# Substitutions in a minibinder against a bacterial phosphodiesterase

The target is a 3',5'-cyclic-nucleotide phosphodiesterase from Gammaproteobacteria, possibly a single domain of it. Its binding site consists largely of β-strands, flanked by helices and loops.

Target sequence: MESLLNLPLAGEARVRILQITDTHLFAEKHETLLGINTWDSYQAVLSAIHASQRPCDLIVATGDLAQDHSSAAYQHFAEGIASFAAPCVWLPGNHDFQPAMYSTLQEAGISPAKRVFLGDRWQILLLDSQVFGVPMAS

Starting minibinder, 76 residues: SNIYALRNYDEDGNSQSIINIYLADEPLTENVDEDDVEVLAEVKKDPDYVPEDAYAEIDVELNDDGSVDITYRYIQ

The binder's second strand pairs with the target backbone around Q123 to L127, and its fifth strand does so around V15 to Q19. All structures and outcomes here are predictions, obtained by evaluating modelled interfaces rather than by measurement. Each variant is built on and compared with the incumbent, the best design so far. Substitutions always refer to the binder.

## 1. L28→M, V32→T, I58→F

This variant ranks lower than the start. In a binder loop, methionine keeps the leucine's target contacts and adds packing against D120, while threonine, like valine, only grazes target R115. Phenylalanine preserves the fifth strand's contact with target I17. These modest changes do not single out a cause.

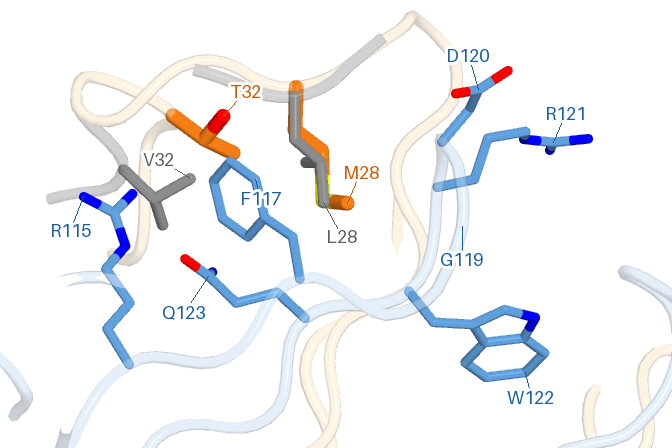
L28→M and V32→T near target R115, F117 and W122, with old side chains gray, new ones orange and target residues blue. Throughout, dashed lines are the polar contacts of just the one model drawn; the description keeps to bonds found in a majority of the models.

## 2. Y22→A, E34→W, D53→A

The modelled interface improves greatly, and this variant becomes the incumbent. On the second strand, binder A22 keeps its backbone hydrogen bond to target Q123 but gives up the tyrosine's packing. In the loops, binder position 34 trades target L127 for P135, and A53 gains a backbone bond to target D22 and packing against T23. Removing an aspartate near acidic target D22 may help, but this variant cannot apportion credit.

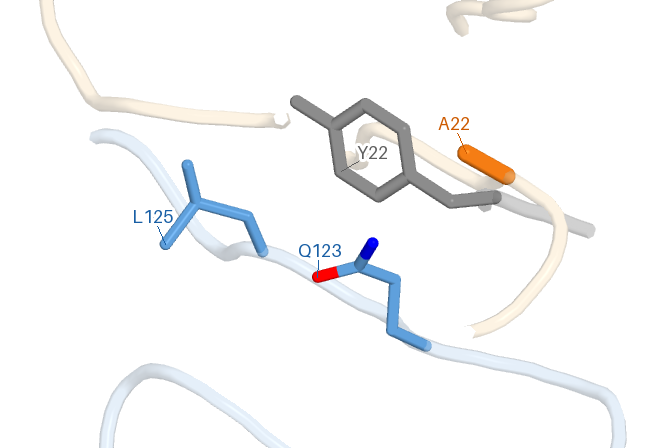
Y22→A beside target Q123 and L125.

## 3. I58→K

The variant ranks far lower. Isoleucine on the fifth strand pairs with and rests against target I17, whereas lysine engages target Q19 as the binder shifts. A charged side chain probably suits this hydrophobic spot poorly, disturbing how the strands align.

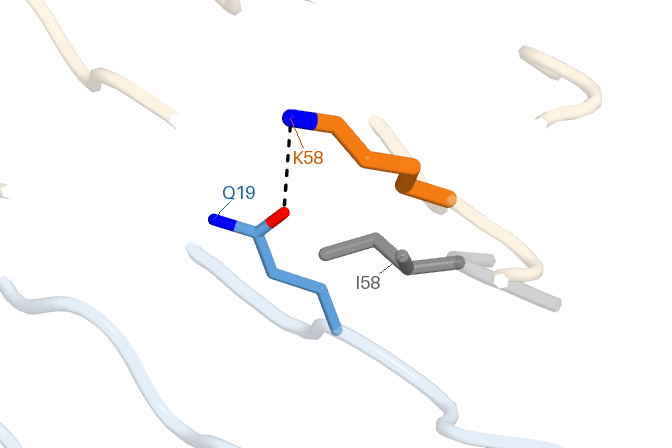
I58→K beside target Q19, with the old binder laid onto the new pose.

## 4. E11→V

The ranking is essentially unchanged. This loop glutamate hydrogen-bonds to target H95 but also lies near acidic target D64; valine makes no lasting contact. Losing a bond and relieving a repulsion may cancel out.

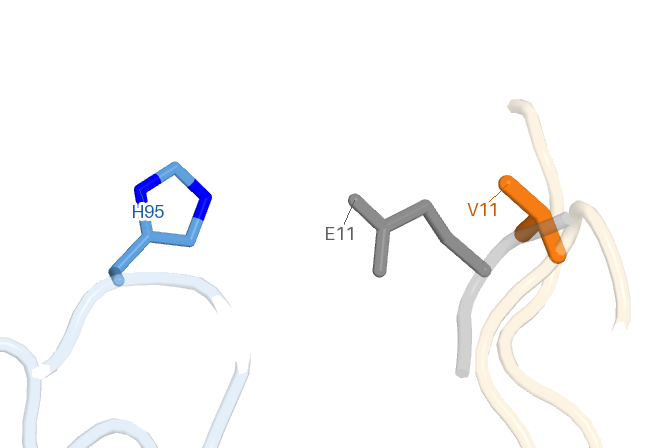
E11→V beside target H95.

## 5. L28→G

The modelled interface holds steady. Glycine gives up the leucine's packing against target Q123 and L125, while binder I18 and T29 pick up contacts with target L127, which may compensate.

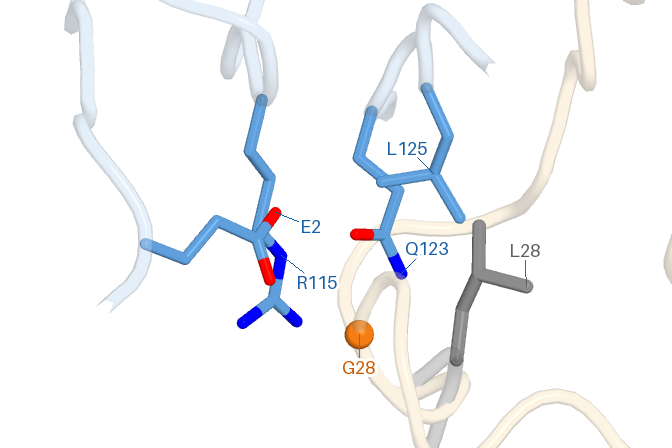
L28→G near target R115, Q123 and L125.

## 6. E30→D, A53→G, L62→G

This combination ranks level with the incumbent. Binder D30 loses touch with target L127 and F132, and G53 loses the backbone bond to target D22. On the fifth strand, G62 still pairs with target A13 but no longer reaches W122. The binder shifts and forms other contacts, so individual effects are hard to read.

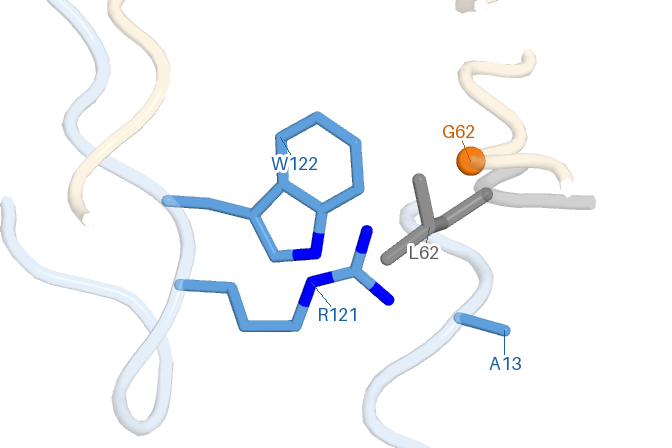
L62→G near target A13, R121 and W122.

## 7. W34→E

This variant ranks higher and becomes the incumbent. The loop tryptophan lies against target P135, while the restored glutamate has no stable partner, so a polar residue may simply suit this position better. Elsewhere, binder I21 regains packing with target W122. The reversal suggests that the gain in variant 2 comes from Y22→A, D53→A or both, and both are carried forward.

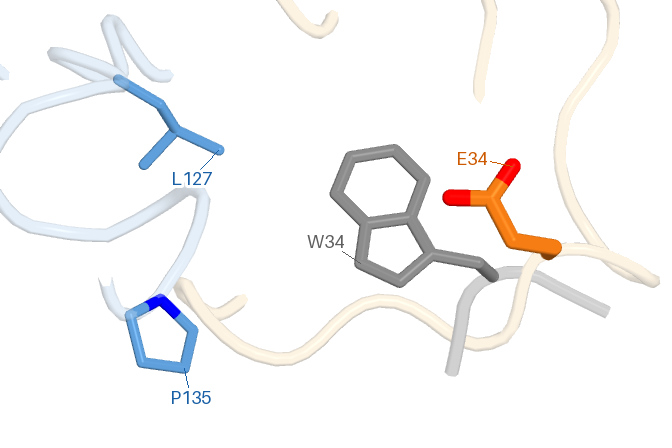
W34→E near target L127 and P135.

## 8. E30→N, P51→I, E61→R

The ranking hardly moves. Binder N30 retains packing with target L127 and F132 while removing a negative charge near target E2. Loop residue I51 keeps target L33 and L34 and exchanges H24 for I36. On the fifth strand, R61 brings a like charge close to target R14, perhaps offsetting any benefit.

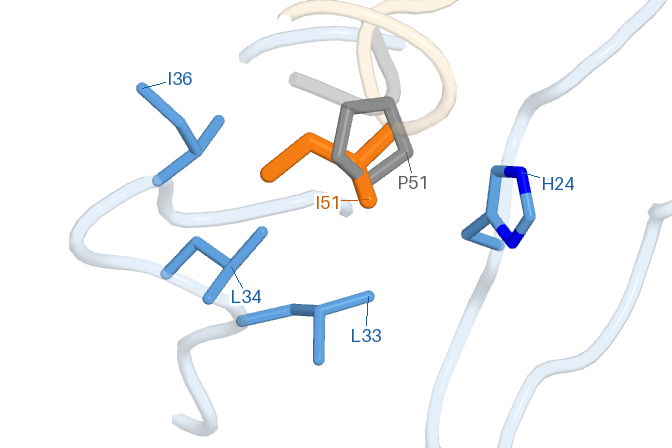
P51→I among target H24, L33, L34 and I36.

## 9. D10→N, A24→R, A56→L

The modelled interface neither improves nor deteriorates. Arginine, just past the second strand, adds a hydrogen bond to the backbone of target G119 and packing against Q123. Binder N10 remains peripheral, and L56 keeps its backbone pairing with target Q19. Extra contacts need not raise predicted affinity.

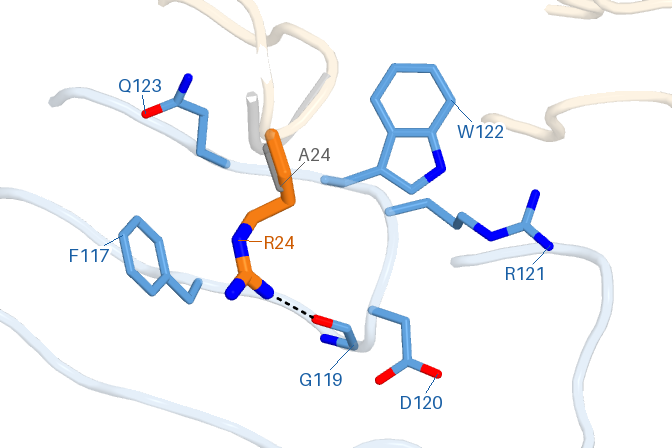
A24→R near target F117, G119 and Q123.

## 10. A24→R, V43→T, V60→W

Here the modelled interface deteriorates. Arginine again bonds to target G119, and binder position 43 stays clear of the target. On the fifth strand, tryptophan extends the valine's packing from target W122 to V15, I17 and L118. Since A24→R is tolerated in variant 9, crowding by tryptophan is plausible, although V43→T could affect the binder's own fold.

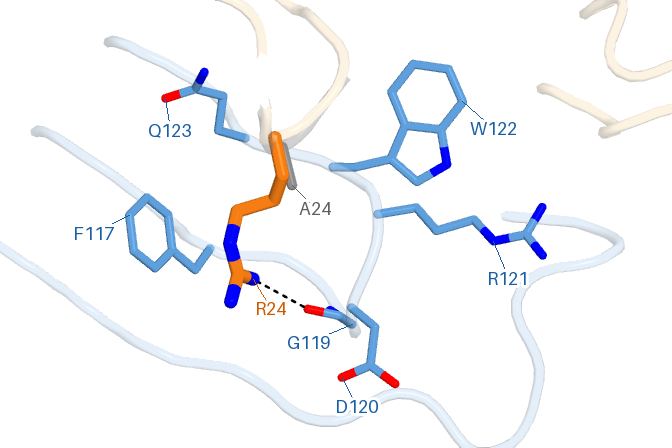
A24→R beside target F117, G119 and R121.

## 11. L23→P, A53→P, V60→L

The result is about even. Binder P23 keeps the leucine's contacts with target W122 and Q123. Binder P53, which has no backbone NH, loses the hydrogen bonds to target D22 and S41 but rests against both. Binder L60 adds packing with target V15 and I17, possibly balancing that loss.

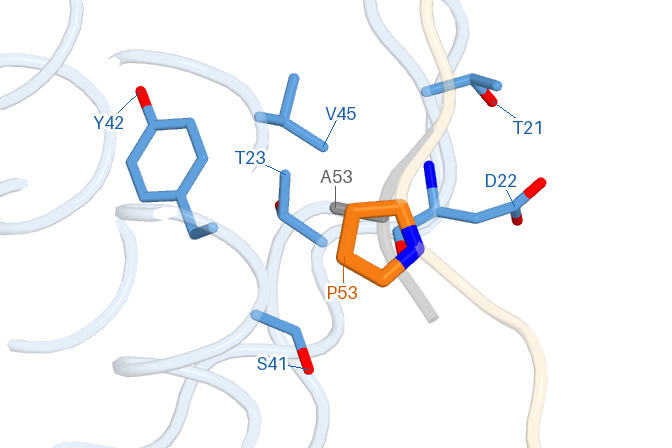
A53→P near target D22, T23 and S41.

## 12. E57→K

The modelled interface deteriorates sharply. Glutamate on the fifth strand forms a salt bridge with target R54; lysine still touches that arginine but carries the same charge. With no other substitution involved, replacing attraction with repulsion is the likely explanation.

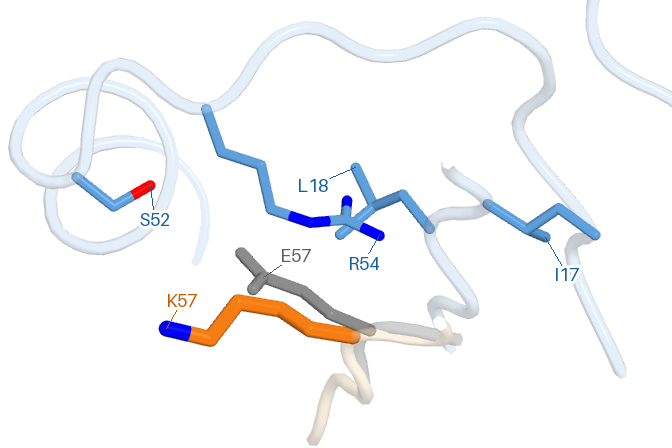
E57→K near target S52 and R54.

## 13. A22→V, E30→D, E57→S

This variant ranks far below the incumbent. Valine adds packing against target Q123, aspartate loses target L127 and F132, and serine cannot form the salt bridge to target R54. Read alongside variant 12, the missing bridge is the leading suspect, though the other substitutions may contribute.

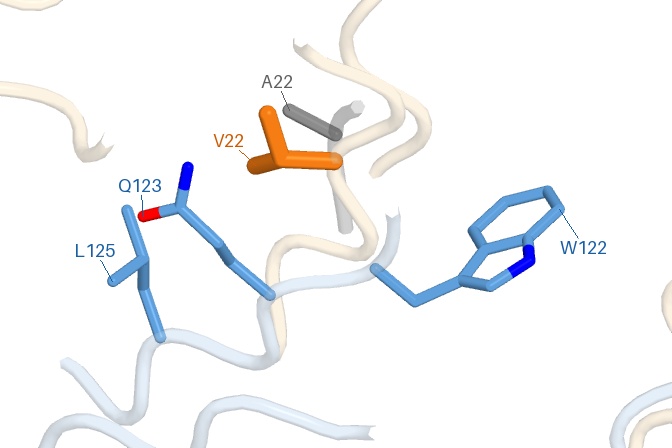
A22→V beside target W122, Q123 and L125.

## 14. E30→D, I58→V, E61→N

No appreciable change in rank follows. Binder D30 keeps contact with target F132, and N61 with target R14. Binder V58 loses side-chain packing against target I17 but preserves the backbone pairing, which suggests that a smaller hydrophobic residue can keep this strand aligned.

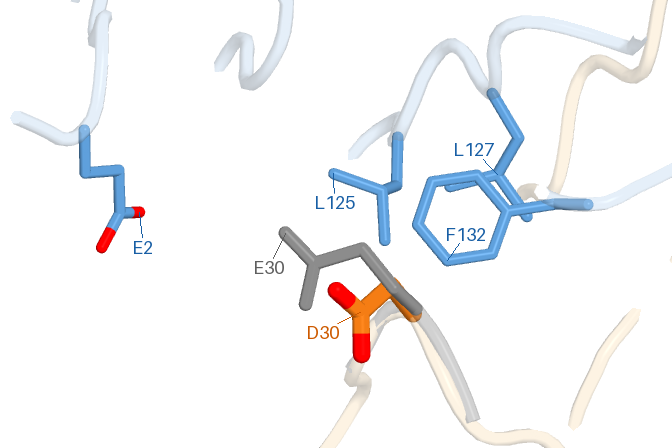
E30→D near target E2, L127 and F132.

## 15. N20→Y

The variant ranks alongside the incumbent. Tyrosine retains the second strand's backbone bond to target L125 and adds packing against L125 and L127. The backbone pairing may matter more here than the side chain does.

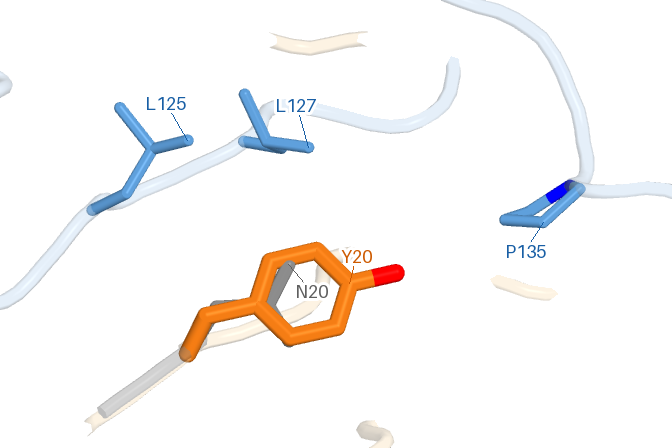
N20→Y near target L125, L127 and P135.

## 16. V60→L

The modelled interface is comparable to the incumbent's. Leucine keeps the valine's contact with target W122 and also packs against V15 and I17, as in variant 11. This hydrophobic patch appears to accept a little more bulk without rewarding it.

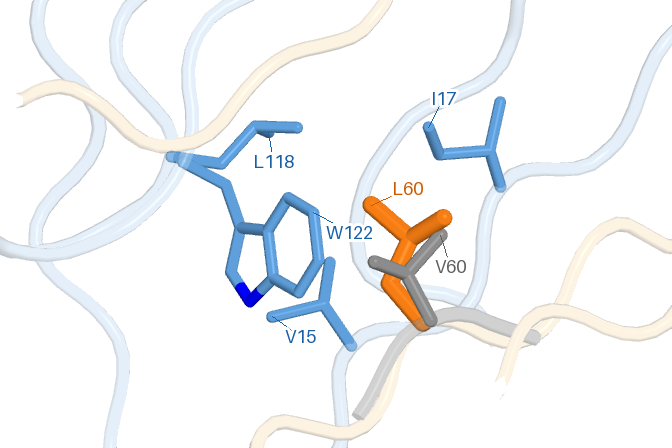
V60→L among target V15, I17, L118 and W122.

## 17. N20→M, A24→T, A54→N

This combination ranks lower. Each position keeps its backbone bonds, including binder N54 with target T21, and methionine adds contact with target L127. Threonine, however, loses the alanine's packing against target F117, R121 and W122. Its β-branched shape may fit less well than alanine or arginine, but its effect is not isolated.

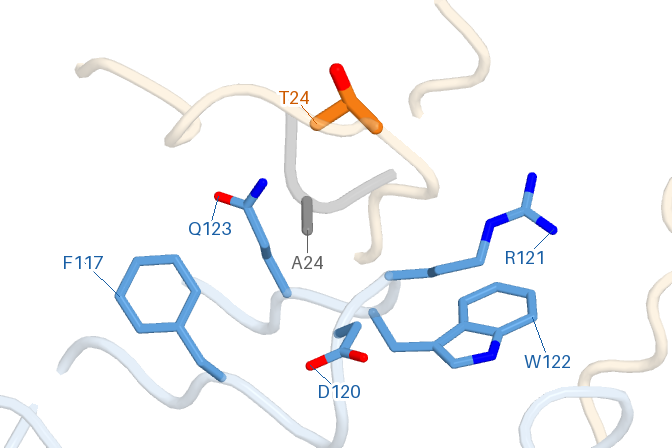
A24→T near target F117, R121 and W122.

## The best design and what the target favors

Variant 7 is the best overall and ranks far higher than the start, from which it differs by Y22→A and D53→A.

Final sequence: SNIYALRNYDEDGNSQSIINIALADEPLTENVDEDDVEVLAEVKKDPDYVPEAAYAEIDVELNDDGSVDITYRYIQ

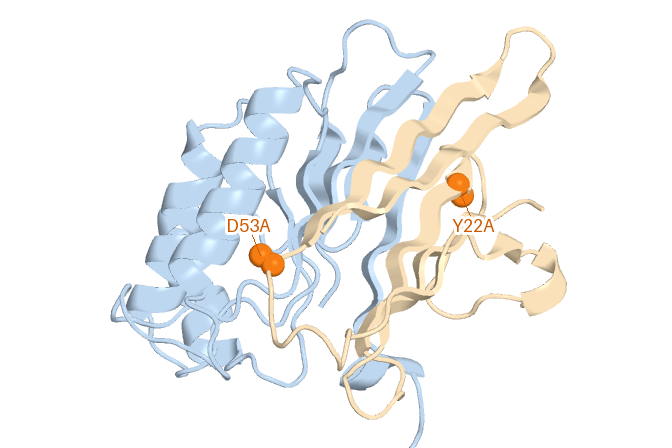
The final complex, with the target pale blue, the binder pale orange and the Y22→A and D53→A side chains as orange spheres.

The predictions favor an interface carried by backbone pairing along binder positions 16 to 24 and 53 to 62. The clearest side-chain preferences are glutamate at binder position 57, opposite target R54, and an aliphatic residue such as isoleucine or valine at binder position 58, beside target I17. Valine or leucine suits binder position 60, against target W122. Alanines at binder positions 22 and 53 are favored together, although their separate contributions remain unresolved.

Binder position 34 fares better with glutamate than with tryptophan, while positions 11, 20 and 28 each tolerate the single substitution tried. The predictions argue most strongly against lysine at binder position 57 or 58. More tentatively, because the evidence comes from combined substitutions, they disfavor serine at 57, tryptophan at 60 and threonine at 24.